Reading a nanobody interface with a Methylococcaceae cytochrome c

The target, cytochrome c from Methylococcaceae: MFKKILLAGFFFALAGTVTPSHAEVDEDFMQTVEDTHKSLASNLATQTTENAVTDAKLLEGYFAEIEAFFVKKPDAQDGVDWSKKSRELVSQIITTLAANDFEGAQKAHAELGRTCKDCHRKYNDD

The starting nanobody: QVQLQESGGGVVGPGGSLRLACAFSGRISDYKVVAWFRQTPGEERDFVAAIDWPRDITSYGDFVEGRFTITRDNAKNTVNLQMNFLKPEDTADYYCAARPGAFSSGNLFYWGQGTQVTVSS

Predicted starting complex, target first:
């Protein structure tokens, strides 16, 4: 079974690996991403702007880590493509929030949810 | 209940540096997200930076342009904001804020009292 090639994040960087501190992309991390996506839905619906902006900015960081994970994964170009799409959608959420366009933000948020579901359909099992 | 106290604000010339600290009374480990916001009178709060405390993942407002760095200090129970290359436009009240995590259900920030940063030309 592919134990996700999660050598990143283990403290055995004694050989002087120069990889930046990357969060380990594991089940707990992905649960946090999902919870943040749900939090954003609530904050967009209630127009709680500071919380919504914070959620979107956190997702921006999370999807950058997810993309880095897929870039290193063999034969996972579709995971890279889905991660890039997710980052584009997060950027769109941020832009629409800056314009006080909550409807636009909610639309991009929903499409982000569908993109996550597509990626999970392929990578959530063997 | 957590209480947050900002410190490190002050007056500095353009191009200068300041280091803000947000000290927590209580256990910060129960709060997954810590952020800095800033506000000028009559305007909405602007997002400055956030840190996912457990994972040390950070995000910044676009206006930061690499000039600020948010960090955590577990030993001191603080979150810090290093501010370099300050501009007059950075003049504002700076607030730290914390919330329990990504769980939705109306989780609002707990806010500090703010610390004033003035960049005078």
């Amino acid at each position: 079974m592919f134990k996700k090639i999660l050598l990143a994040g283990f403290f055995f960087a004694l050989a002087g690996t120069v990889t930046p501190s990357h969060a380990e992309v594991d089940e707990d991390f992905m649960q946090t991403v999902e919870d943040t996506h749900k939090s954003l839905a609530s904050n967009l619906a209630t127009q709680t702007t500071e919380n919504a902006v914070t959620d979107a900015k956190l997702l921006e960081g999370y999807f950058a880590e997810i993309e880095a994970f897929f870039v290193k994964k063999p034969d996972a170009q579709d995971g890279v493509d889905w991660s890039k799409k997710s980052r584009e959608l997060v950027s769109q959420i941020i832009t629409t929030l800056a314009a006080n366009d909550f409807e636009g933000a909610q639309k991009a948020h929903a499409e982000l949810g569908r993109t996550c579901k597509d990626c999970h359909r392929k990578y959530n099992d063997d | 209940q957590v209480q947050l106290q900002e410190s490190g604000g002050g007056v500095v010339g353009p191009g200068g540096s300041l280091r803000l600290a947000c000290a927590f009374s209580g256990r910060i480990s129960d709060y997954k997200v810590v952020a800095w916001f800033r506000q000028t009178p009559g305007e909405e709060r602007d997002f400055v930076a956030a840190i996912d405390w457990p994972r040390d993942i950070t995000s910044y407002g676009d206006f930061v342009e690499g000039r600020f760095t948010i960090t955590r200090d577990n030993a001191k129970n603080t979150v810090n904001l290093q501010m370099n290359f300050l501009k007059p436009e950075d003049t504002a009240d700076y607030y730290c804020a914390a919330r329990p995590g990504a769980f939705s259900s109306g989780n609002l920030f707990y806010w500090g009292q703010g610390t004033q940063v003035t960049v005078s030309s």

Numbering is sequential along each chain, not by an antibody scheme. The site is mostly helical. The nanobody's CDR2 lies against target Phe29, Thr32, Gly61 and Tyr62, its CDR1 touches target Leu58, and its CDR3 reaches a polar stretch including target Asn51 and Asp55. Its framework meets target Glu50, Val53, Thr54 and Lys57.

All structures and mutational effects here are computed, not measured. Each step mutates the incumbent, the best nanobody so far, and the partners named for its residues always belong to the target.

The first step is I57V/A102G. Ile57 in CDR2 rests against Ala23, Phe29, Gly61 and Tyr62, and Ala102 in CDR3 against Asp35 and Thr36. Predicted affinity improves, and the pair is carried forward. Val57 keeps Gly61 and Tyr62, Gly102 has no lasting partner, and binder Ser59 gains a hydrogen bond to Glu60. Smaller side chains may let the nanobody settle differently, but neither mutation can be credited alone.

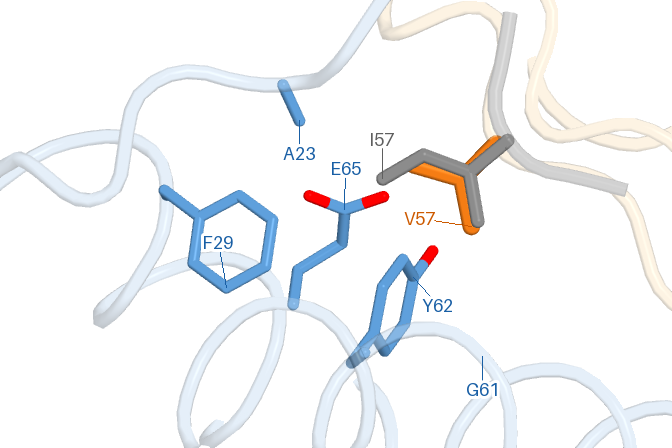
I57V, with the old side chain gray, the new one orange, and target Ala23, Phe29, Gly61, Tyr62 and Glu65 blue. Each close-up shows one of several predicted models, with close polar atoms joined by dashes; the text goes by what most predictions agree on, which may be fewer bonds.

Next comes F103Y/F109L in CDR3, where Phe103 touches Thr32 and Phe109 touches Asn51 and Thr54. The variant is predicted to bind much like the incumbent, which stays. Tyr103 makes no stable contact and Leu109 keeps only Asn51, so neither phenylalanine seems essential.

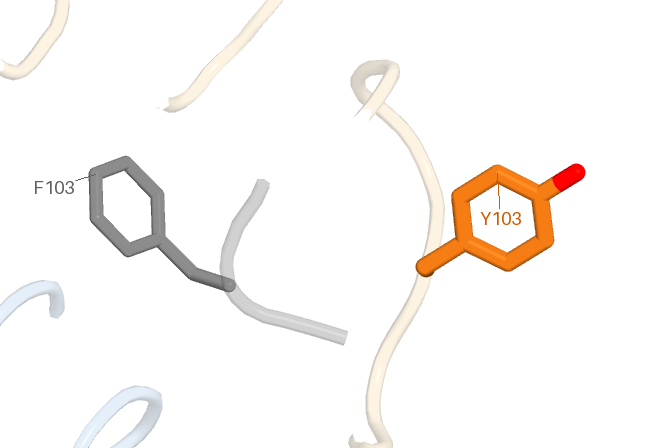
F103Y, with the old binder laid onto the new pose and no target residue close enough to draw.

In P54S/R55V/D56N/F109L, Pro54 and Asp56 of CDR2 start without steady partners, while Arg55 lies on Asp28 and Phe29 and hydrogen-bonds to Thr32 and the Asp28 backbone. Phe109 touches Asn51 and Thr54. This set outperforms the incumbent in the prediction and replaces it. Val55 nestles against Phe29, Thr32 and Tyr62, Asn56 bonds to the Ser21 backbone, and binder Val57 reaches Phe29; Ser54 and Leu109 contribute little contact. A compact hydrophobe plausibly suits this aromatic patch, though the credit is shared.

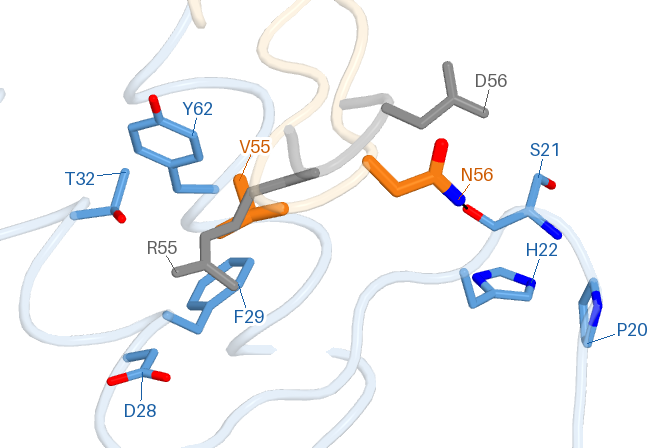
R55V and D56N near target Ser21, Asp28, Phe29, Thr32 and Tyr62.

V33L/V55R alters Val33 of CDR1, which sits on Leu58, and Val55 on the aromatic patch. Once these mutations are made, the modelled interaction is undermined. Leu33 adds Thr54, while Arg55 touches Asp28 and Phe29 but gives up Thr32 and Tyr62. That fits a preference for valine at 55, although the larger leucine may also cost something.

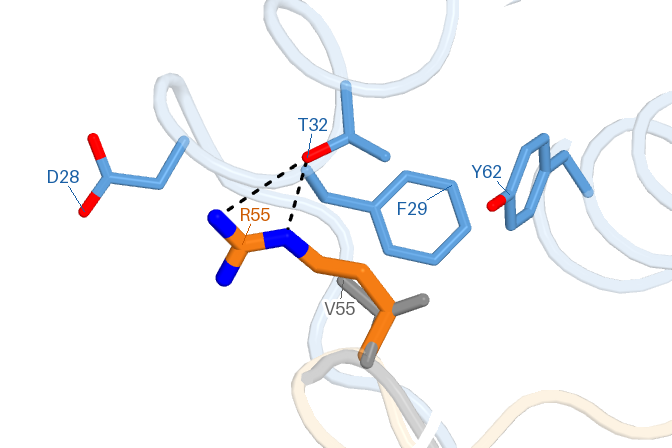
V55R beside target Asp28, Phe29, Thr32 and Tyr62.

D52Y/N56L/N107Q replaces hydrogen-bonding residues: Asp52 bonds to Tyr62, Asn56 to the Ser21 backbone, and Asn107 in CDR3 to Asn43. This variant is predicted to be a far weaker binder. Tyr52 lies against Thr32, Leu58 and Tyr62, Leu56 and Gln107 only graze the surface, and binder Val55 loses Tyr62. The hydrogen bonds are gone, and added bulk apparently cannot replace them.

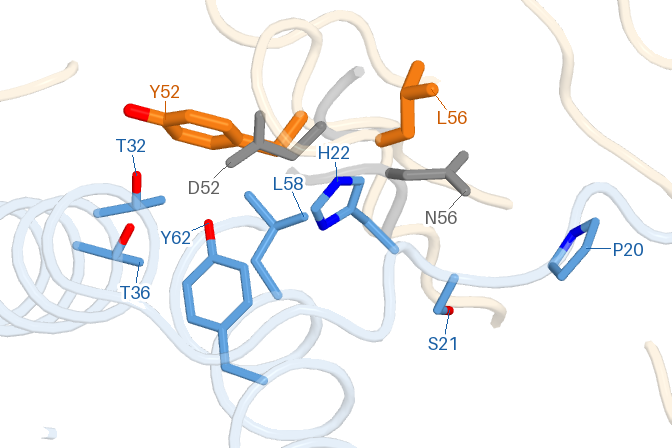
D52Y and N56L near target Ser21, Thr32, Leu58 and Tyr62.

A35Y/R99Y changes Ala35 of CDR1, which brushes Thr54, and Arg99 of CDR3, which forms a salt bridge with Asp55. Computed affinity is severely compromised. Tyr35 presses on Thr54 and Leu58, Tyr99 only grazes Asn51, and binder Phe47 leaves Val53 and Thr54. Losing the charge pair and crowding the framework probably outweigh new polar contacts elsewhere.

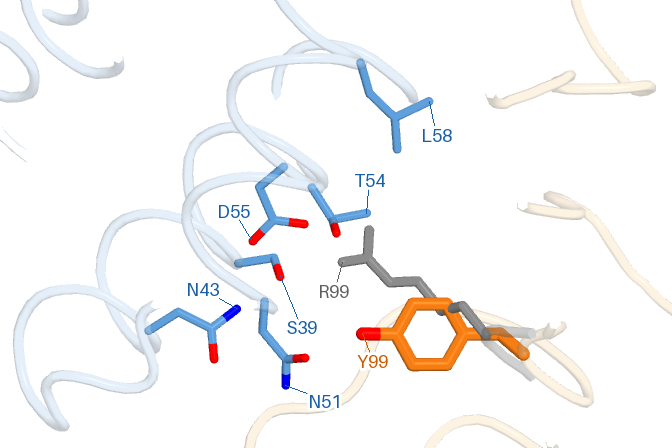
R99Y near target Asn51, Thr54, Asp55 and Leu58.

With D52R/L108G, the contacts in question are the Asp52 bond to Tyr62 and the packing and backbone bond of CDR3 Leu108 with Asn51. The variant is expected to bind much more loosely. The pose shifts, Arg52 turns to Thr32 and Thr36, and Gly108 hardly reaches Asn51. A long cation may be a poor substitute for a short hydrogen-bond acceptor, and glycine may also loosen CDR3.

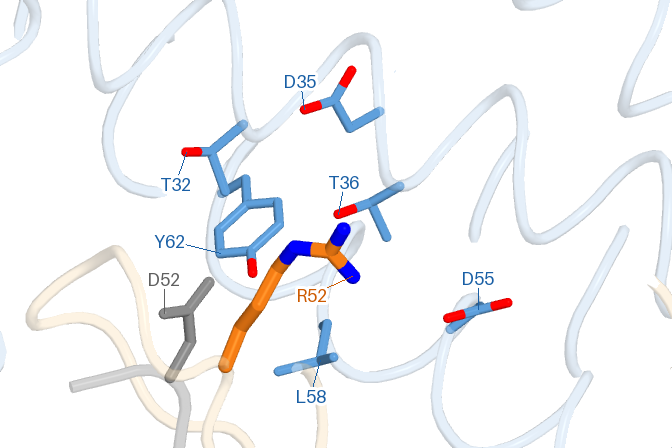
D52R near target Thr32, Thr36, Leu58 and Tyr62.

V57I/G102A restores starting residues where Val57 touches Phe29, Gly61 and Tyr62 and Gly102 has no steady partner. In the prediction it about matches the incumbent, which is retained. Ile57 adds Ala23 and Glu65, while Ala102 stays clear. The earlier benefit of the opposite swap seems to depend on the surrounding sequence.

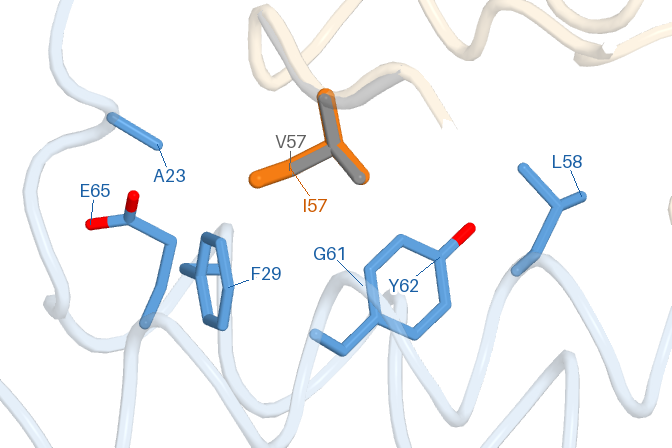
V57I beside target Ala23, Phe29, Gly61, Tyr62 and Glu65.

S54K/N56D/V57W/S59T falls wholly in CDR2. Ser54 brushes Thr32, Asn56 bonds to Ser21, Val57 covers the aromatic patch, and Ser59 bonds to the Lys57 backbone. With these mutations in place, the predicted interaction is greatly weakened. Lys54 skims the surface, Asp56 trades its bond for contact with His22, and Thr59 keeps its bond. Trp57 exchanges Phe29 for Glu65 and binder Val55 loses Tyr62, suggesting that the indole is too large here.

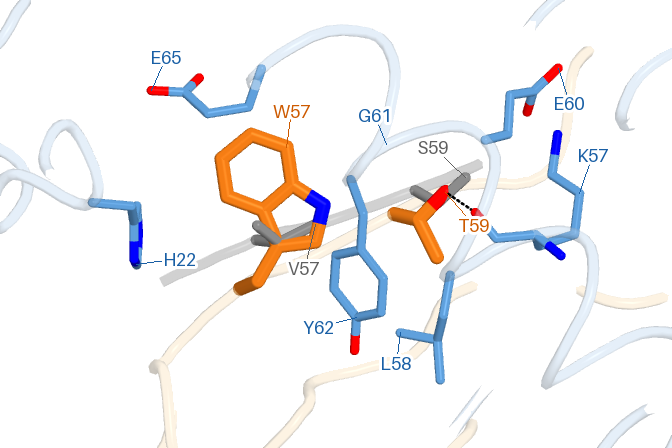
V57W and S59T near target Lys57, Leu58, Gly61, Tyr62 and Glu65.

S104P/S105A/G106L changes a CDR3 segment where only Gly106 brushes the target, at Ser39 and Asn43. It is modelled as an about equally effective binder and is not kept. None of the new residues holds a contact, which probably explains the tolerance.

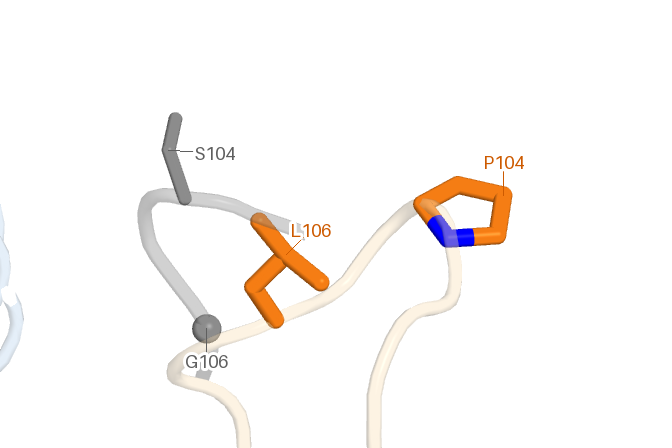
G106L and S104P, with no target residue close enough to draw.

In A50G/S54H/R99Y, Ala50 of CDR2 starts against Leu58, Ser54 near Thr32, and Arg99 paired with Asp55. Predicted affinity is compromised. Gly50 scarcely reaches Leu58, His54 has no steady partner, and Tyr99 hydrogen-bonds to Asp55. A neutral bond may not replace the salt bridge, though the lost methyl at 50 could matter too.

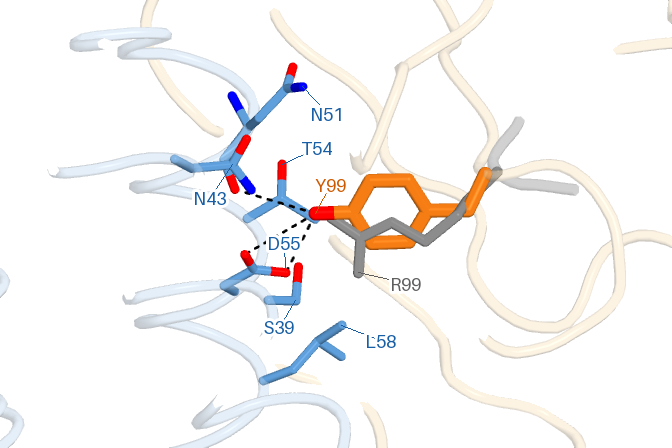
R99Y with target Asn43, Asn51, Asp55 and Leu58.

I28T/V34A/S105P changes CDR1 and CDR3 residues that make no lasting target contact. The variant is predicted to bind more tightly and becomes the incumbent. The new residues also stay off the target. Binder Phe103 gains Asp35 and Lys38, while binder Phe47 loses Thr54 and binder Asp62 its salt bridge to Lys57. Altered loop shape is possible, but the contacts do not explain the gain.

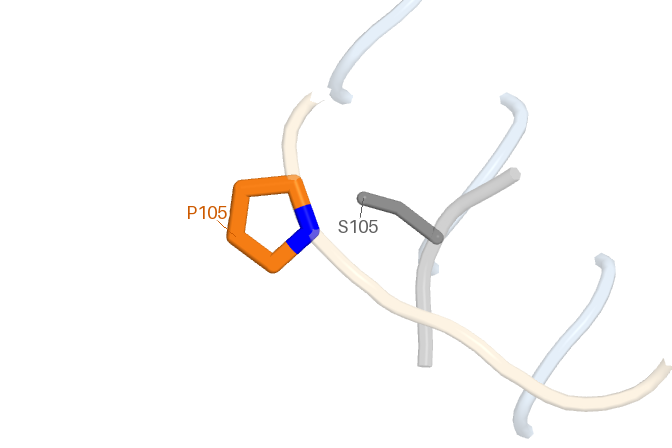
S105P, with the old binder laid onto the new pose and no target residue close enough to draw.

V33A/S59Y/F103M involves Val33 on Leu58, Ser59 bonded to Glu60 and the Lys57 backbone, and Phe103 on Asp35 and Lys38. Its computed standing is far below the incumbent's. Ala33 hardly reaches Leu58, Met103 disengages, and Tyr59 touches Lys57 and Glu60 without bonding. The backbone bond from binder Tyr60 to Lys57 also goes, so a ring at 59 may hold the chains apart.

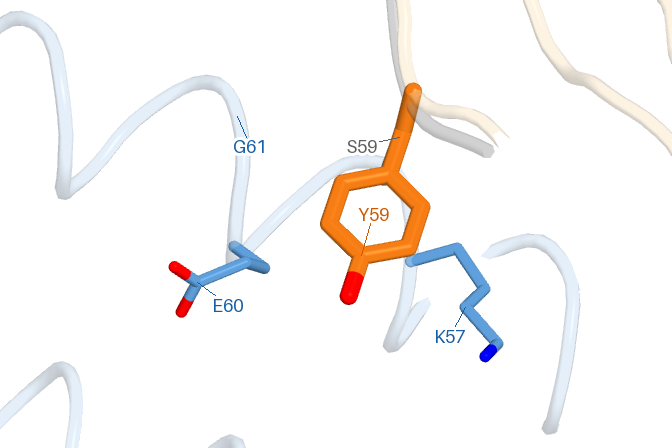
S59Y beside target Lys57, Glu60 and Gly61.

D52G/S59V/R99S replaces the side chains linking Asp52 to Tyr62, Ser59 to Lys57 and Glu60, and Arg99 to Asn51 and Asp55. Once it is made, the modelled interaction is badly undermined. Gly52 and Ser99 lose contact, Val59 merely rests on Lys57 and Leu58, and the pose shifts, bringing binder Asp46 near the like-charged target Glu50. Together, those polar links probably fix the nanobody's register.

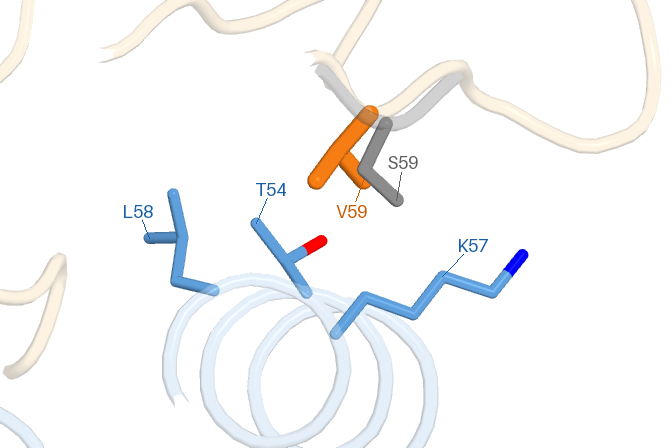
S59V near target Thr54, Lys57 and Leu58, with the old binder laid onto the new pose.

F103D/L108Y changes Phe103, on Asp35 and Lys38, and Leu108, now just brushing Thr48 and Asn51. This variant is predicted to be about as effective a binder, and the incumbent stays. Asp103 still touches Asp35 despite their like charges, and Tyr108 grazes Asn51. Both positions look peripheral.

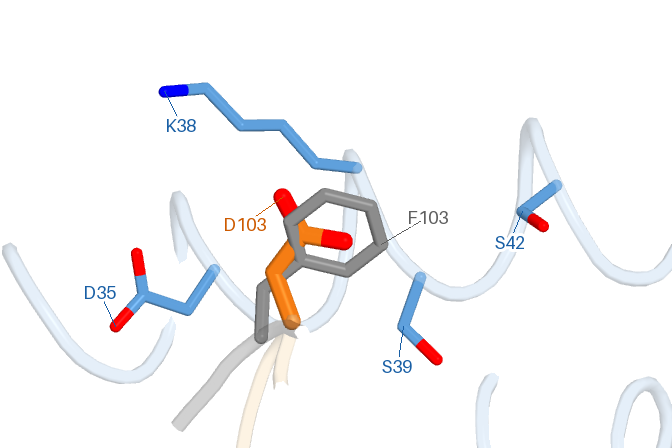
F103D near target Asp35, Lys38, Ser39 and Ser42.

In V33P/V55A/L109Y, Val33 starts on Leu58, Val55 on Phe29, Thr32 and Tyr62, and Leu109 on Glu50 and Asn51. Expected affinity falls sharply. Pro33 keeps Leu58, Ala55 loses Thr32, and Tyr109 bonds to Asp55, while binder Arg99 and Asn107 lose their bonds to Asn51. Tyrosine may disturb that network, or proline may distort CDR1; the effects cannot be separated.

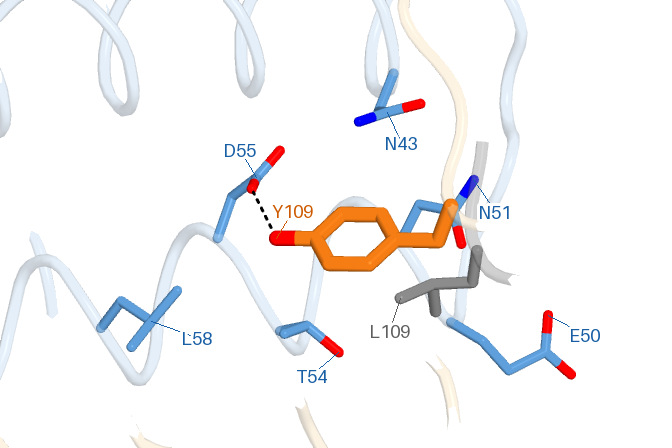
L109Y near target Glu50, Asn51, Thr54 and Asp55.

V33F/A50W/I51F/R99G changes Val33, Ala50 and, more distantly, Ile51 around target Leu58, along with Arg99 at target Asn51 and Asp55. The variant is predicted to bind far more loosely. No reliable pose emerges, so new contacts cannot be read. Overfilling the space around Leu58 and removing the salt bridge are plausible causes.

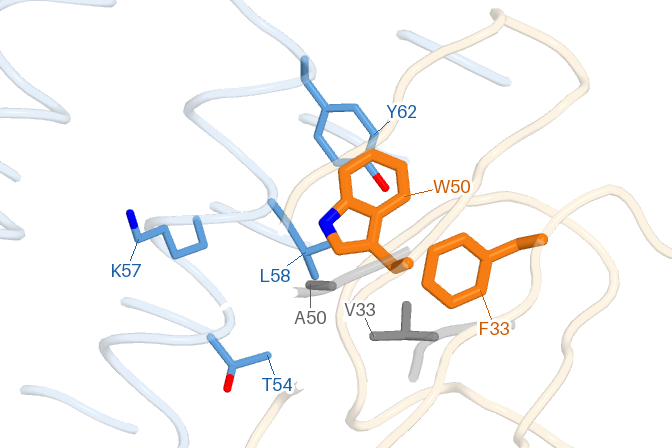
A50W and V33F with target Thr54, Lys57, Leu58 and Tyr62.

V33F/N56L/V57W replaces Val33 on Leu58, Asn56, now only brushing Ser21 and Ala23, and Val57 on Phe29, Gly61 and Tyr62. In the prediction it greatly underperforms the incumbent. The pose is again too uncertain to interpret, though the result fits limited room for aromatics at 33 and 57.

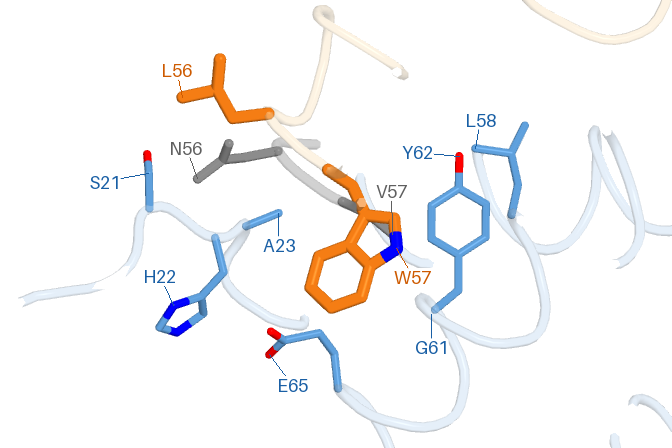
V57W and N56L with target Ser21, Ala23, Gly61 and Tyr62.

The best design is therefore the one produced by I28T/V34A/S105P. In all it carries I28T/V34A/P54S/R55V/D56N/I57V/A102G/S105P/F109L, and it is predicted to bind far better than the start, with a confidently modelled interface.

Its sequence: QVQLQESGGGVVGPGGSLRLACAFSGRTSDYKVAAWFRQTPGEERDFVAAIDWSVNVTSYGDFVEGRFTITRDNAKNTVNLQMNFLKPEDTADYYCAARPGGFSPGNLLYWGQGTQVTVSS

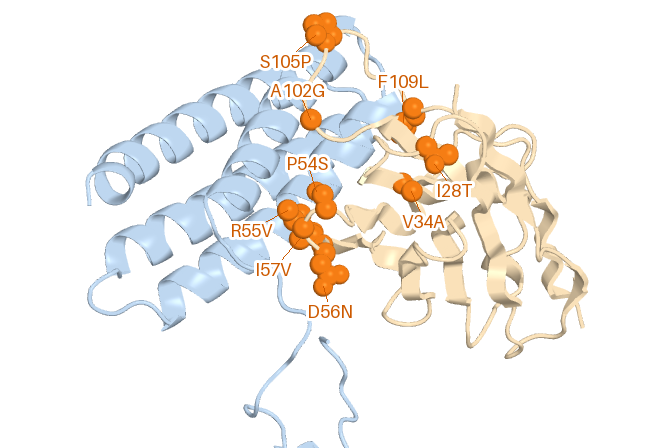
The final complex, with the target pale blue, the binder pale orange and side chains that differ from the start as orange spheres.

The predictions favor compact nonpolar side chains over the target's hydrophobic surface: binder Val55 and Val57 against Phe29 and Tyr62, with isoleucine tolerated at 57, and binder Val33 and Ala50 against Leu58. Around these they favor matched polar groups, namely binder Asp52 for the Tyr62 hydroxyl, Ser59 for Glu60 and the Lys57 backbone, and Arg99 for Asp55 and Asn51. Framework Phe37, Phe47, Tyr60 and Trp111 complete the interface but were never mutated, while binder positions 102 to 106 accept varied residues.

Because the mutations come in groups, these individual preferences remain inferences. On that footing, the predictions argue against large aromatics at binder positions 33, 35, 50, 52, 57 and 59, against arginine at 55, and against trading the hydrogen bonds and salt bridge of 52, 59 and 99 for extra packing.